Engineer: The target is a PilZ domain-containing protein from Desulfobotulus: MIQTKNPAEKRRFPFRPETRNLIHFTVLGEEGAITMQGMGRTLNISLGGVLLEIHAPVPEGKKVQLSMGMGDDVLDLDAVVAHARPSGKNTIYAGLSFLPMTGPKAKLLSLFIEQFESE

The starting antibody Fv is: VH: QVQLVQSGAEVKKPGSSVKVSCKASGGTFSNLNIGWVRQAPGQGLEWMGVIDLADGKTDYPQRFQGRVTITADESTATAYMELRSLRSDDTAVYYCARVRVISDNEPLLNYWGQGTLVTVSS VL: DIQMTQSPSSLSASVGDRVTITCRASDMIDDDLNWYQHKPGEAPKLLIYSAFILQTGVPSRFSGSGSGTDFTLTINNLQPEDFATYYCQQVYDADLSFGGGTKVEIK

The predicted pose of the binder on its target:
């Protein structure tokens, strides 16, 4: 059971998260069937993986397809849920490990990381 | 990566005001939130407020409401913090910082300017 | 107002030590807590956010734990560059209050 913050009205920081850090994810089950999809907000990213904040639980060990936009390019990556942990709120922090990727995909990922870190 | 360069040190008299600048480079100015934090000699860090450079929206903690005004000039990629009615206990190093906002409106200050010493003395 | 109490206010340690710093919030703040490192003459540096997430570029010898009201920053295998003052900051409400700081000094 995840303990969430008290719903009492507190004066929260009024600025909303940037939407540009959103990555679309698709969780795959047996034989590639889609069991879940949505948008995750990128907390950090590297050549080896990404930490996403998502709004529903995702089982560790599941395969995930990620879709990331960068200008005119769309980068599709395969990953596995390495760990998932409840936040202190109604979200889940999911650590995803990237599966092997082609040289061109690795280059696009490097550009995505560079843009992410420059913001 | 975002870099923040602040204006130089200032010496002010009580009752006057000070305006510290913070020039951003290496990022998209319209995607930046710039916050301000100060540290008086021998003291800890103190939050002063923030501006969203995309729309000019500001937020201030109650202790600074009415005394601080944070503004921005998009054409020069520069944020400004003005503190009015200075007192000797406003002597401090003033920092600007890039504020990244994560889920449920949770901010973090991930890049900081070099600091600006403001000395208020009679 | 959410008040943040750090302890200890200072400590002395040697290179290679394990150092533990605590931060207590006066109200429940979930995991909405950041840790910063500050050396004199330098800008503060973000170490950890959301109580336990390491900022990019921060060595893995730093770790954060806790939720609710009690939080801990741990530095394993203390290095010469880690002698600094450390601040927690609650970000649960918009006051964004900092703790009083913990100065880590060379023994």

Analyst: All structures and outcomes here are computed predictions, not measurements.

Engineer: Numbering sequentially along each chain, the first step puts arginine in place of heavy-chain Lys57 and serine in place of heavy-chain Pro107. The lysine hydrogen-bonds to the target's Pro14 backbone and touches Phe15; the proline rests on target Phe13. Gain, loss, or wash?

Analyst: A predicted wash, so the start remains the incumbent. The pose shifts: arginine keeps the hydrogen bond and reaches target Phe13, while serine meets Phe15. Trading aromatic partners may even things out.

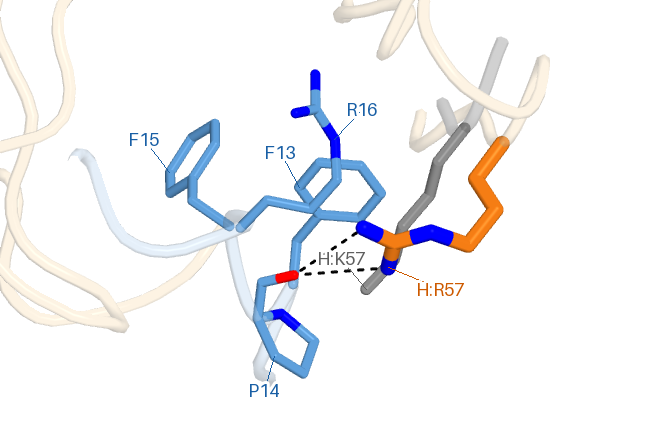
Arginine in place of heavy-chain Lys57 near target Phe13 and Pro14, with the old side chain gray, the new orange and the target blue. The close-ups each come from a single predicted structure, whose polar contacts are dashed; the text goes by what most predictions agree on, which may be fewer bonds.

Engineer: Next is tryptophan in place of both heavy-chain Asn105, which hydrogen-bonds to the target backbone at Phe13 and Phe15, and light-chain Ala94, which pairs backbones with target Arg11. Is binding enhanced?

Analyst: No, predicted binding is diminished. No reliable pose emerges, so crowding by the large rings is only a guess.

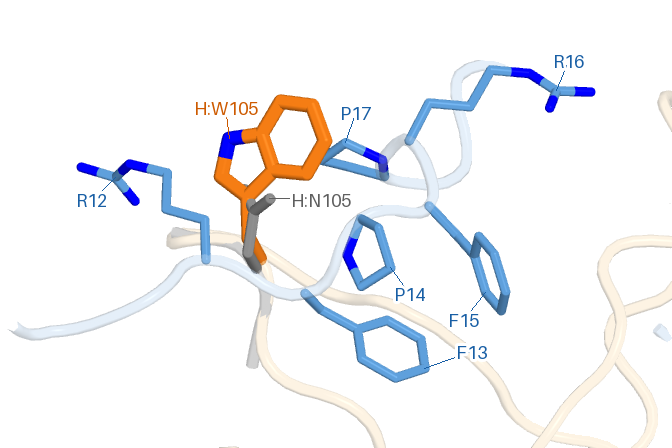
Tryptophan in place of heavy-chain Asn105, near target Phe13 and Phe15.

Engineer: What is expected from valine in place of heavy-chain Thr58, which grazes target Phe15, and phenylalanine in place of heavy-chain Tyr111, which hydrogen-bonds to the target's Glu117 backbone?

Analyst: Likely comparable to the incumbent, which stays. Both new residues brush the same partners. Removing the tyrosine hydroxyl costs its hydrogen bond, which apparently contributes little.

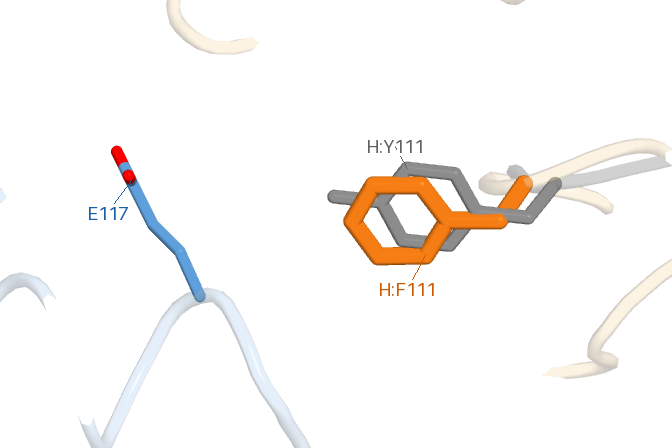
Phenylalanine in place of heavy-chain Tyr111, near target Glu117.

Engineer: Now the heavy chain takes tryptophan in place of Val50, aspartate in place of Ile51 and leucine in place of Asp59. On the target, the valine contacts Phe13 and Phe15, the isoleucine skims Phe15, and the original aspartate salt-bridges Arg11 and touches Pro14. Gain, loss, or wash?

Analyst: A predicted loss, without a trustworthy pose. Crowding, charge at a normally buried position or the missing salt bridge could each contribute.

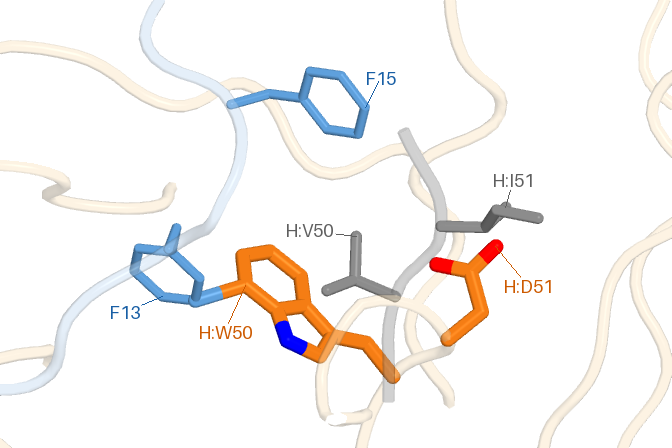
Tryptophan and aspartate in place of heavy-chain Val50 and Ile51, near target Phe13 and Phe15.

Engineer: Consider tyrosine in place of heavy-chain Asp52, asparagine in place of heavy-chain Asp59 and isoleucine in place of light-chain Phe52. The originals contact target Phe15, Arg11 with Pro14, and Arg85 with Tyr93, respectively. Is binding enhanced?

Analyst: No, it is expected to weaken. The placement is uncertain, though this step again removes the charge facing target Arg11, a possible cost.

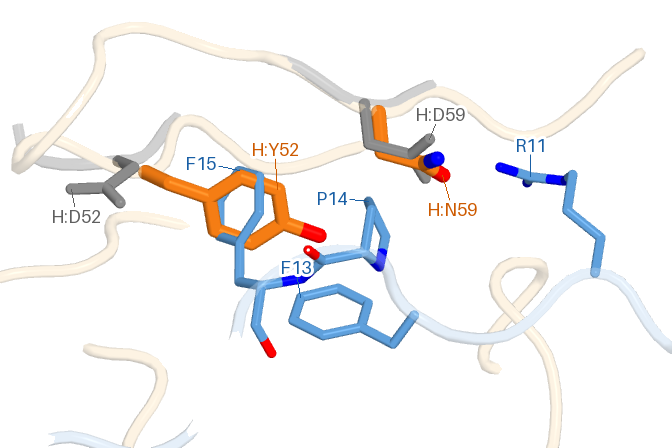
Tyrosine and asparagine in place of heavy-chain Asp52 and Asp59, overlaid on the earlier pose near target Arg11 and Phe15.

Engineer: What is the outlook for tyrosine in place of heavy-chain Asn105, isoleucine in place of light-chain Phe52 and tryptophan in place of light-chain Asp93? On the target, the asparagine bonds to the backbone, the phenylalanine lies against Arg85 and Tyr93, and the aspartate grazes Arg11.

Analyst: Likely impaired relative to the incumbent, with no dependable pose. An aromatic ring may be a poor substitute for asparagine's compact amide, but that edit is not isolated.

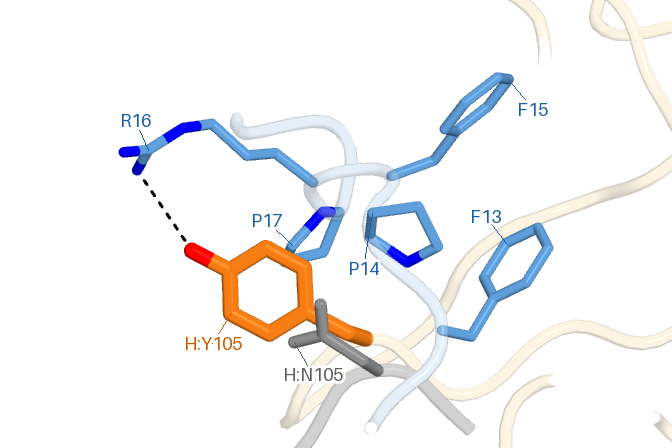
Tyrosine in place of heavy-chain Asn105, near target Phe13 and Phe15.

Engineer: Next come glutamate in place of heavy-chain Asp104, lysine in place of heavy-chain Tyr111 and tyrosine in place of light-chain Asp30. The originals contact target Lys89, Glu117 and Gly88, respectively. Gain, loss, or wash?

Analyst: A large predicted gain, and all three edits enter the incumbent. The new tyrosine lies against target Gly88 and Lys89, glutamate skims target Arg12 and Pro17, and lysine has no stable partner. Heavy-chain Arg100 now reaches target Glu18, and the heavy-chain Ile102 backbone bonds to target Asn21, though some older contacts disappear. Broader aromatic packing and a reseated heavy-chain CDR3 loop may both help.

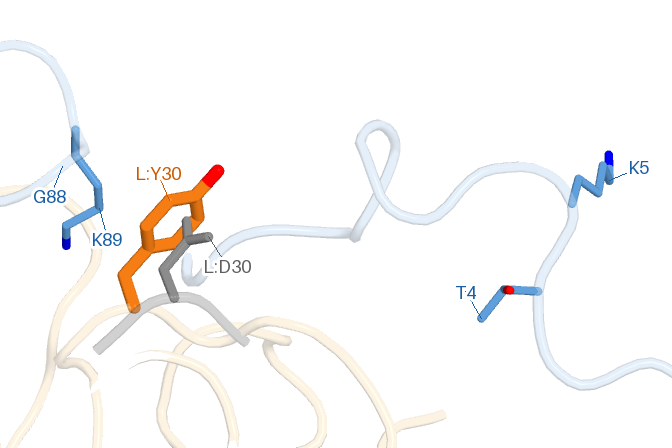
Tyrosine in place of light-chain Asp30, near target Gly88 and Lys89.

Engineer: Take isoleucine in place of heavy-chain Thr28, which has no lasting target contact, and aspartate in place of heavy-chain Glu104, with its glancing contacts. Is binding enhanced?

Analyst: No, predicted binding is greatly diminished. Aspartate salt-bridges target Arg41, while heavy-chain Arg100 and Val101 lose their salt bridge and backbone bond to target Glu18. The shorter acid may pull the loop into a poorer position, although the isoleucine could also matter.

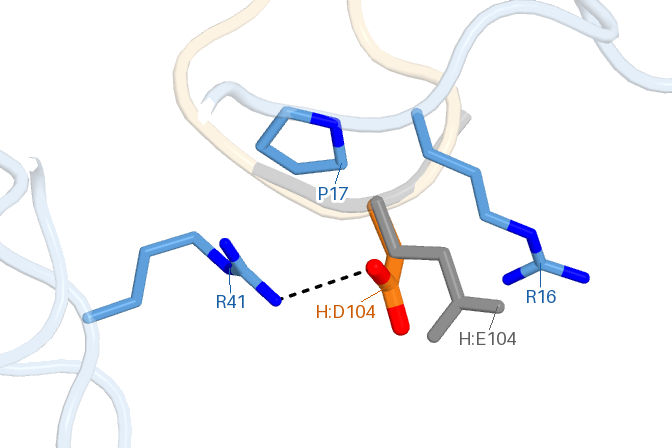
Aspartate in place of heavy-chain Glu104, near target Pro17 and Arg41.

Engineer: What should follow from threonine in place of heavy-chain Asn105 and glycine in place of light-chain Leu96? The asparagine touches target Arg12 and bonds to the backbone of Phe13, against which the leucine sits.

Analyst: Binding is predicted to be weaker than the incumbent's. Threonine meets target Lys89 instead, glycine scarcely reaches target Phe13, and heavy-chain Val50 and Val101 lose that residue too. The pocket around its ring seems to loosen.

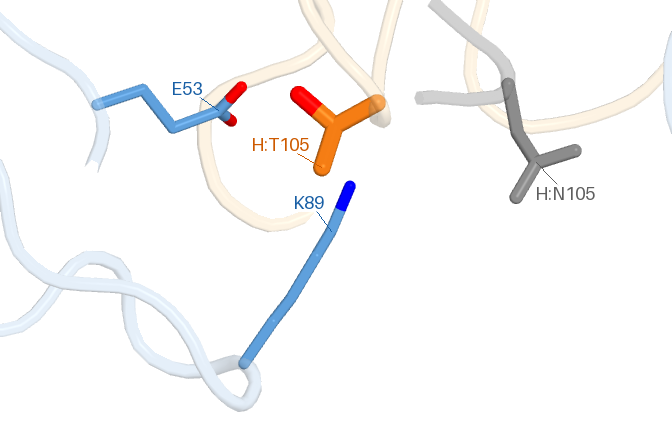
Threonine in place of heavy-chain Asn105 near target Glu53 and Lys89, with the old binder overlaid on the new pose.

Engineer: This step puts leucine in place of heavy-chain Pro107, histidine in place of light-chain Tyr49 and glycine in place of light-chain Asp95. On the target, the originals respectively touch Phe13, bond to the Leu43 backbone and salt-bridge Arg11. Gain, loss, or wash?

Analyst: A large predicted loss. Leucine and histidine preserve those contacts, but target Arg11 loses the salt bridge and its bond to the heavy-chain Tyr60 backbone. That may be the cost, along with greater loop flexibility from removing proline and adding glycine.

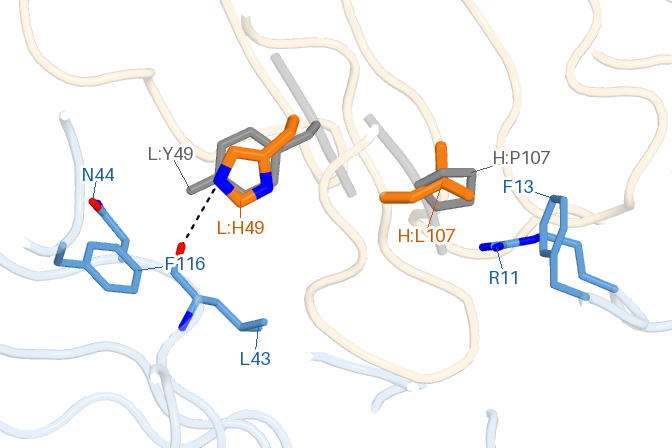
Histidine in place of light-chain Tyr49 and leucine in place of heavy-chain Pro107, near target Leu43 and Phe13.

Engineer: Now try valine in place of heavy-chain Asp59 and arginine in place of light-chain Ala94. Both originals hold target Arg11, by salt bridge and backbone pairing respectively. Is binding enhanced?

Analyst: No, it is modelled as diminished. Valine touches target Pro14 and Phe15, while arginine keeps the pairing and adds bonds to the target backbone from Lys10 to Arg12. These probably cannot offset losing an acid and adding positive charge beside such a basic stretch.

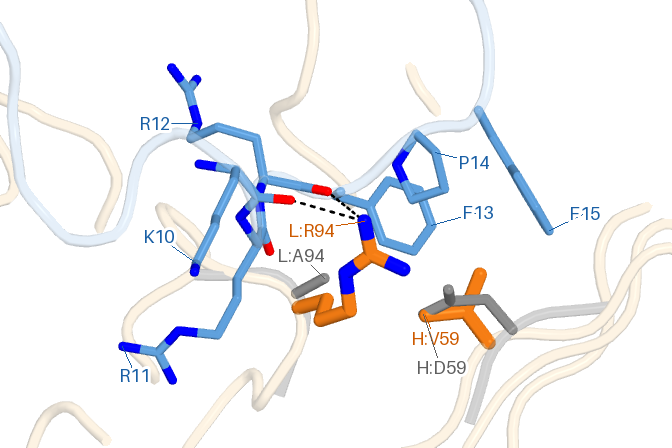
Arginine in place of light-chain Ala94 and valine in place of heavy-chain Asp59, along target Lys10 to Phe15.

Engineer: What is expected from tyrosine in place of heavy-chain Lys111 and histidine in place of light-chain Gln55? Neither current residue contacts the target consistently.

Analyst: Likely improved, and both edits join the incumbent. Tyrosine brushes target Glu117 through Glu119, while histidine finds no regular partner. Target Glu119 gains a salt bridge from heavy-chain Arg98 and a bond to its backbone from heavy-chain Asn110. The benefit looks indirect and cannot be assigned to either edit alone.

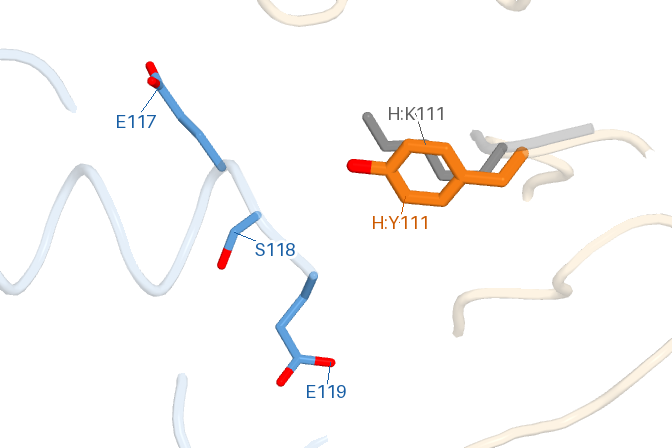
Tyrosine in place of heavy-chain Lys111, near target Glu117, Ser118 and Glu119.

Engineer: The heavy chain now takes threonine in place of Asn31, serine in place of Arg98 and glutamate in place of Val99. On the target, the originals respectively graze Arg20, salt-bridge Glu119 and press against Phe13. Gain, loss, or wash?

Analyst: A large predicted loss, with no credible pose. Removing a salt bridge while putting charge against an aromatic ring is a plausible cause.

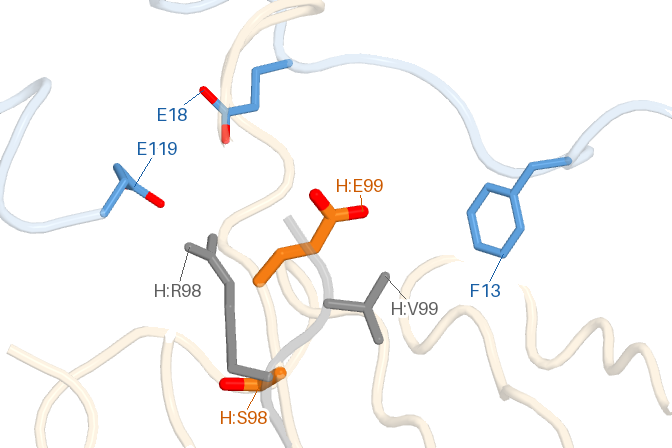
Glutamate and serine in place of heavy-chain Val99 and Arg98, overlaid on the earlier pose near target Phe13 and Glu119.

Engineer: Is binding enhanced by glycine in place of both heavy-chain Asp52, which touches target Phe15, and heavy-chain Ser103, which hydrogen-bonds to target Glu53?

Analyst: No, it is predicted to fall. The glycines make only faint contacts, heavy-chain Arg100 switches from target Glu18 to Glu119, and heavy-chain Arg98 loses its salt bridge. The removed side chains may help hold their loops in position.

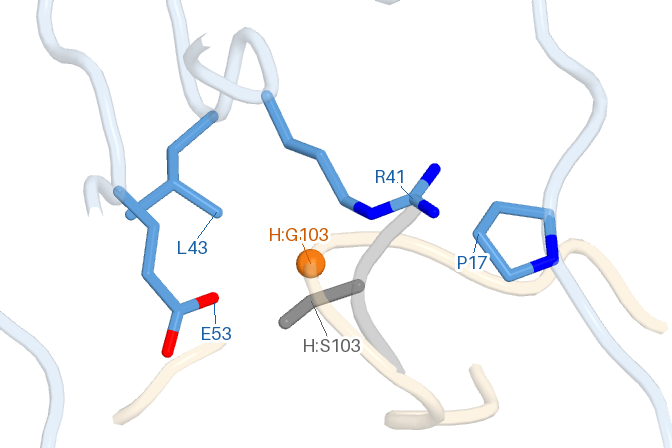
Glycine in place of heavy-chain Ser103, near target Leu43 and Glu53.

Engineer: Which design is best overall?

Analyst: The incumbent from step twelve, predicted to bind far better than the start. It carries heavy-chain Glu104 and light-chain Tyr30 and His55, with heavy-chain Tyr111 restored: VH: QVQLVQSGAEVKKPGSSVKVSCKASGGTFSNLNIGWVRQAPGQGLEWMGVIDLADGKTDYPQRFQGRVTITADESTATAYMELRSLRSDDTAVYYCARVRVISENEPLLNYWGQGTLVTVSS VL: DIQMTQSPSSLSASVGDRVTITCRASDMIYDDLNWYQHKPGEAPKLLIYSAFILHTGVPSRFSGSGSGTDFTLTINNLQPEDFATYYCQQVYDADLSFGGGTKVEIK

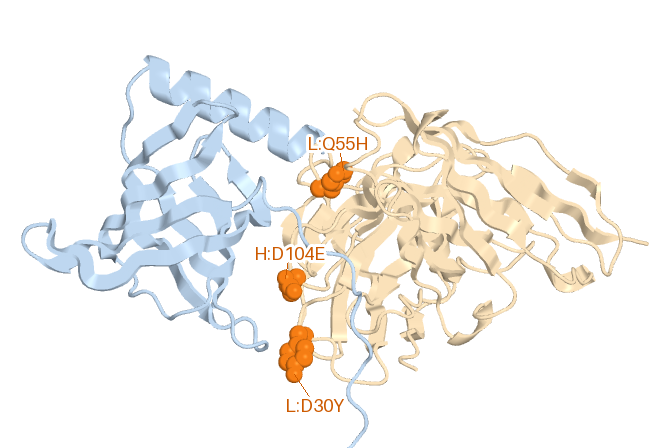
The final complex, with the target pale blue, the binder pale orange and side chains that differ from the start as orange spheres.

Engineer: What does this target want from a binder?

Analyst: The predictions favor a hydrophobic pocket for target Phe13, built from heavy-chain Val50, Val99, Val101 and Pro107 and light-chain Leu96. They favor acids facing the target's Lys10 to Arg12 stretch and Lys89: heavy-chain Asp59 and Glu106, and light-chain Asp27, Asp32 and Asp95. Heavy-chain Arg98 and Arg100 supply the opposite charge for target Glu119 and Glu18.

Because the edits come in groups, individual preferences are inferences. The heavy chain appears to prefer glutamate over aspartate at 104, small hydrogen-bonding Ser103 and Asn105, and an aromatic at 111, while light-chain Tyr30 covers target Gly88 and Lys89. The predictions discourage bulk or charge in the pocket, glycine at contacting loop positions, and removing acids near target Arg11, even in exchange for extra hydrogen bonds.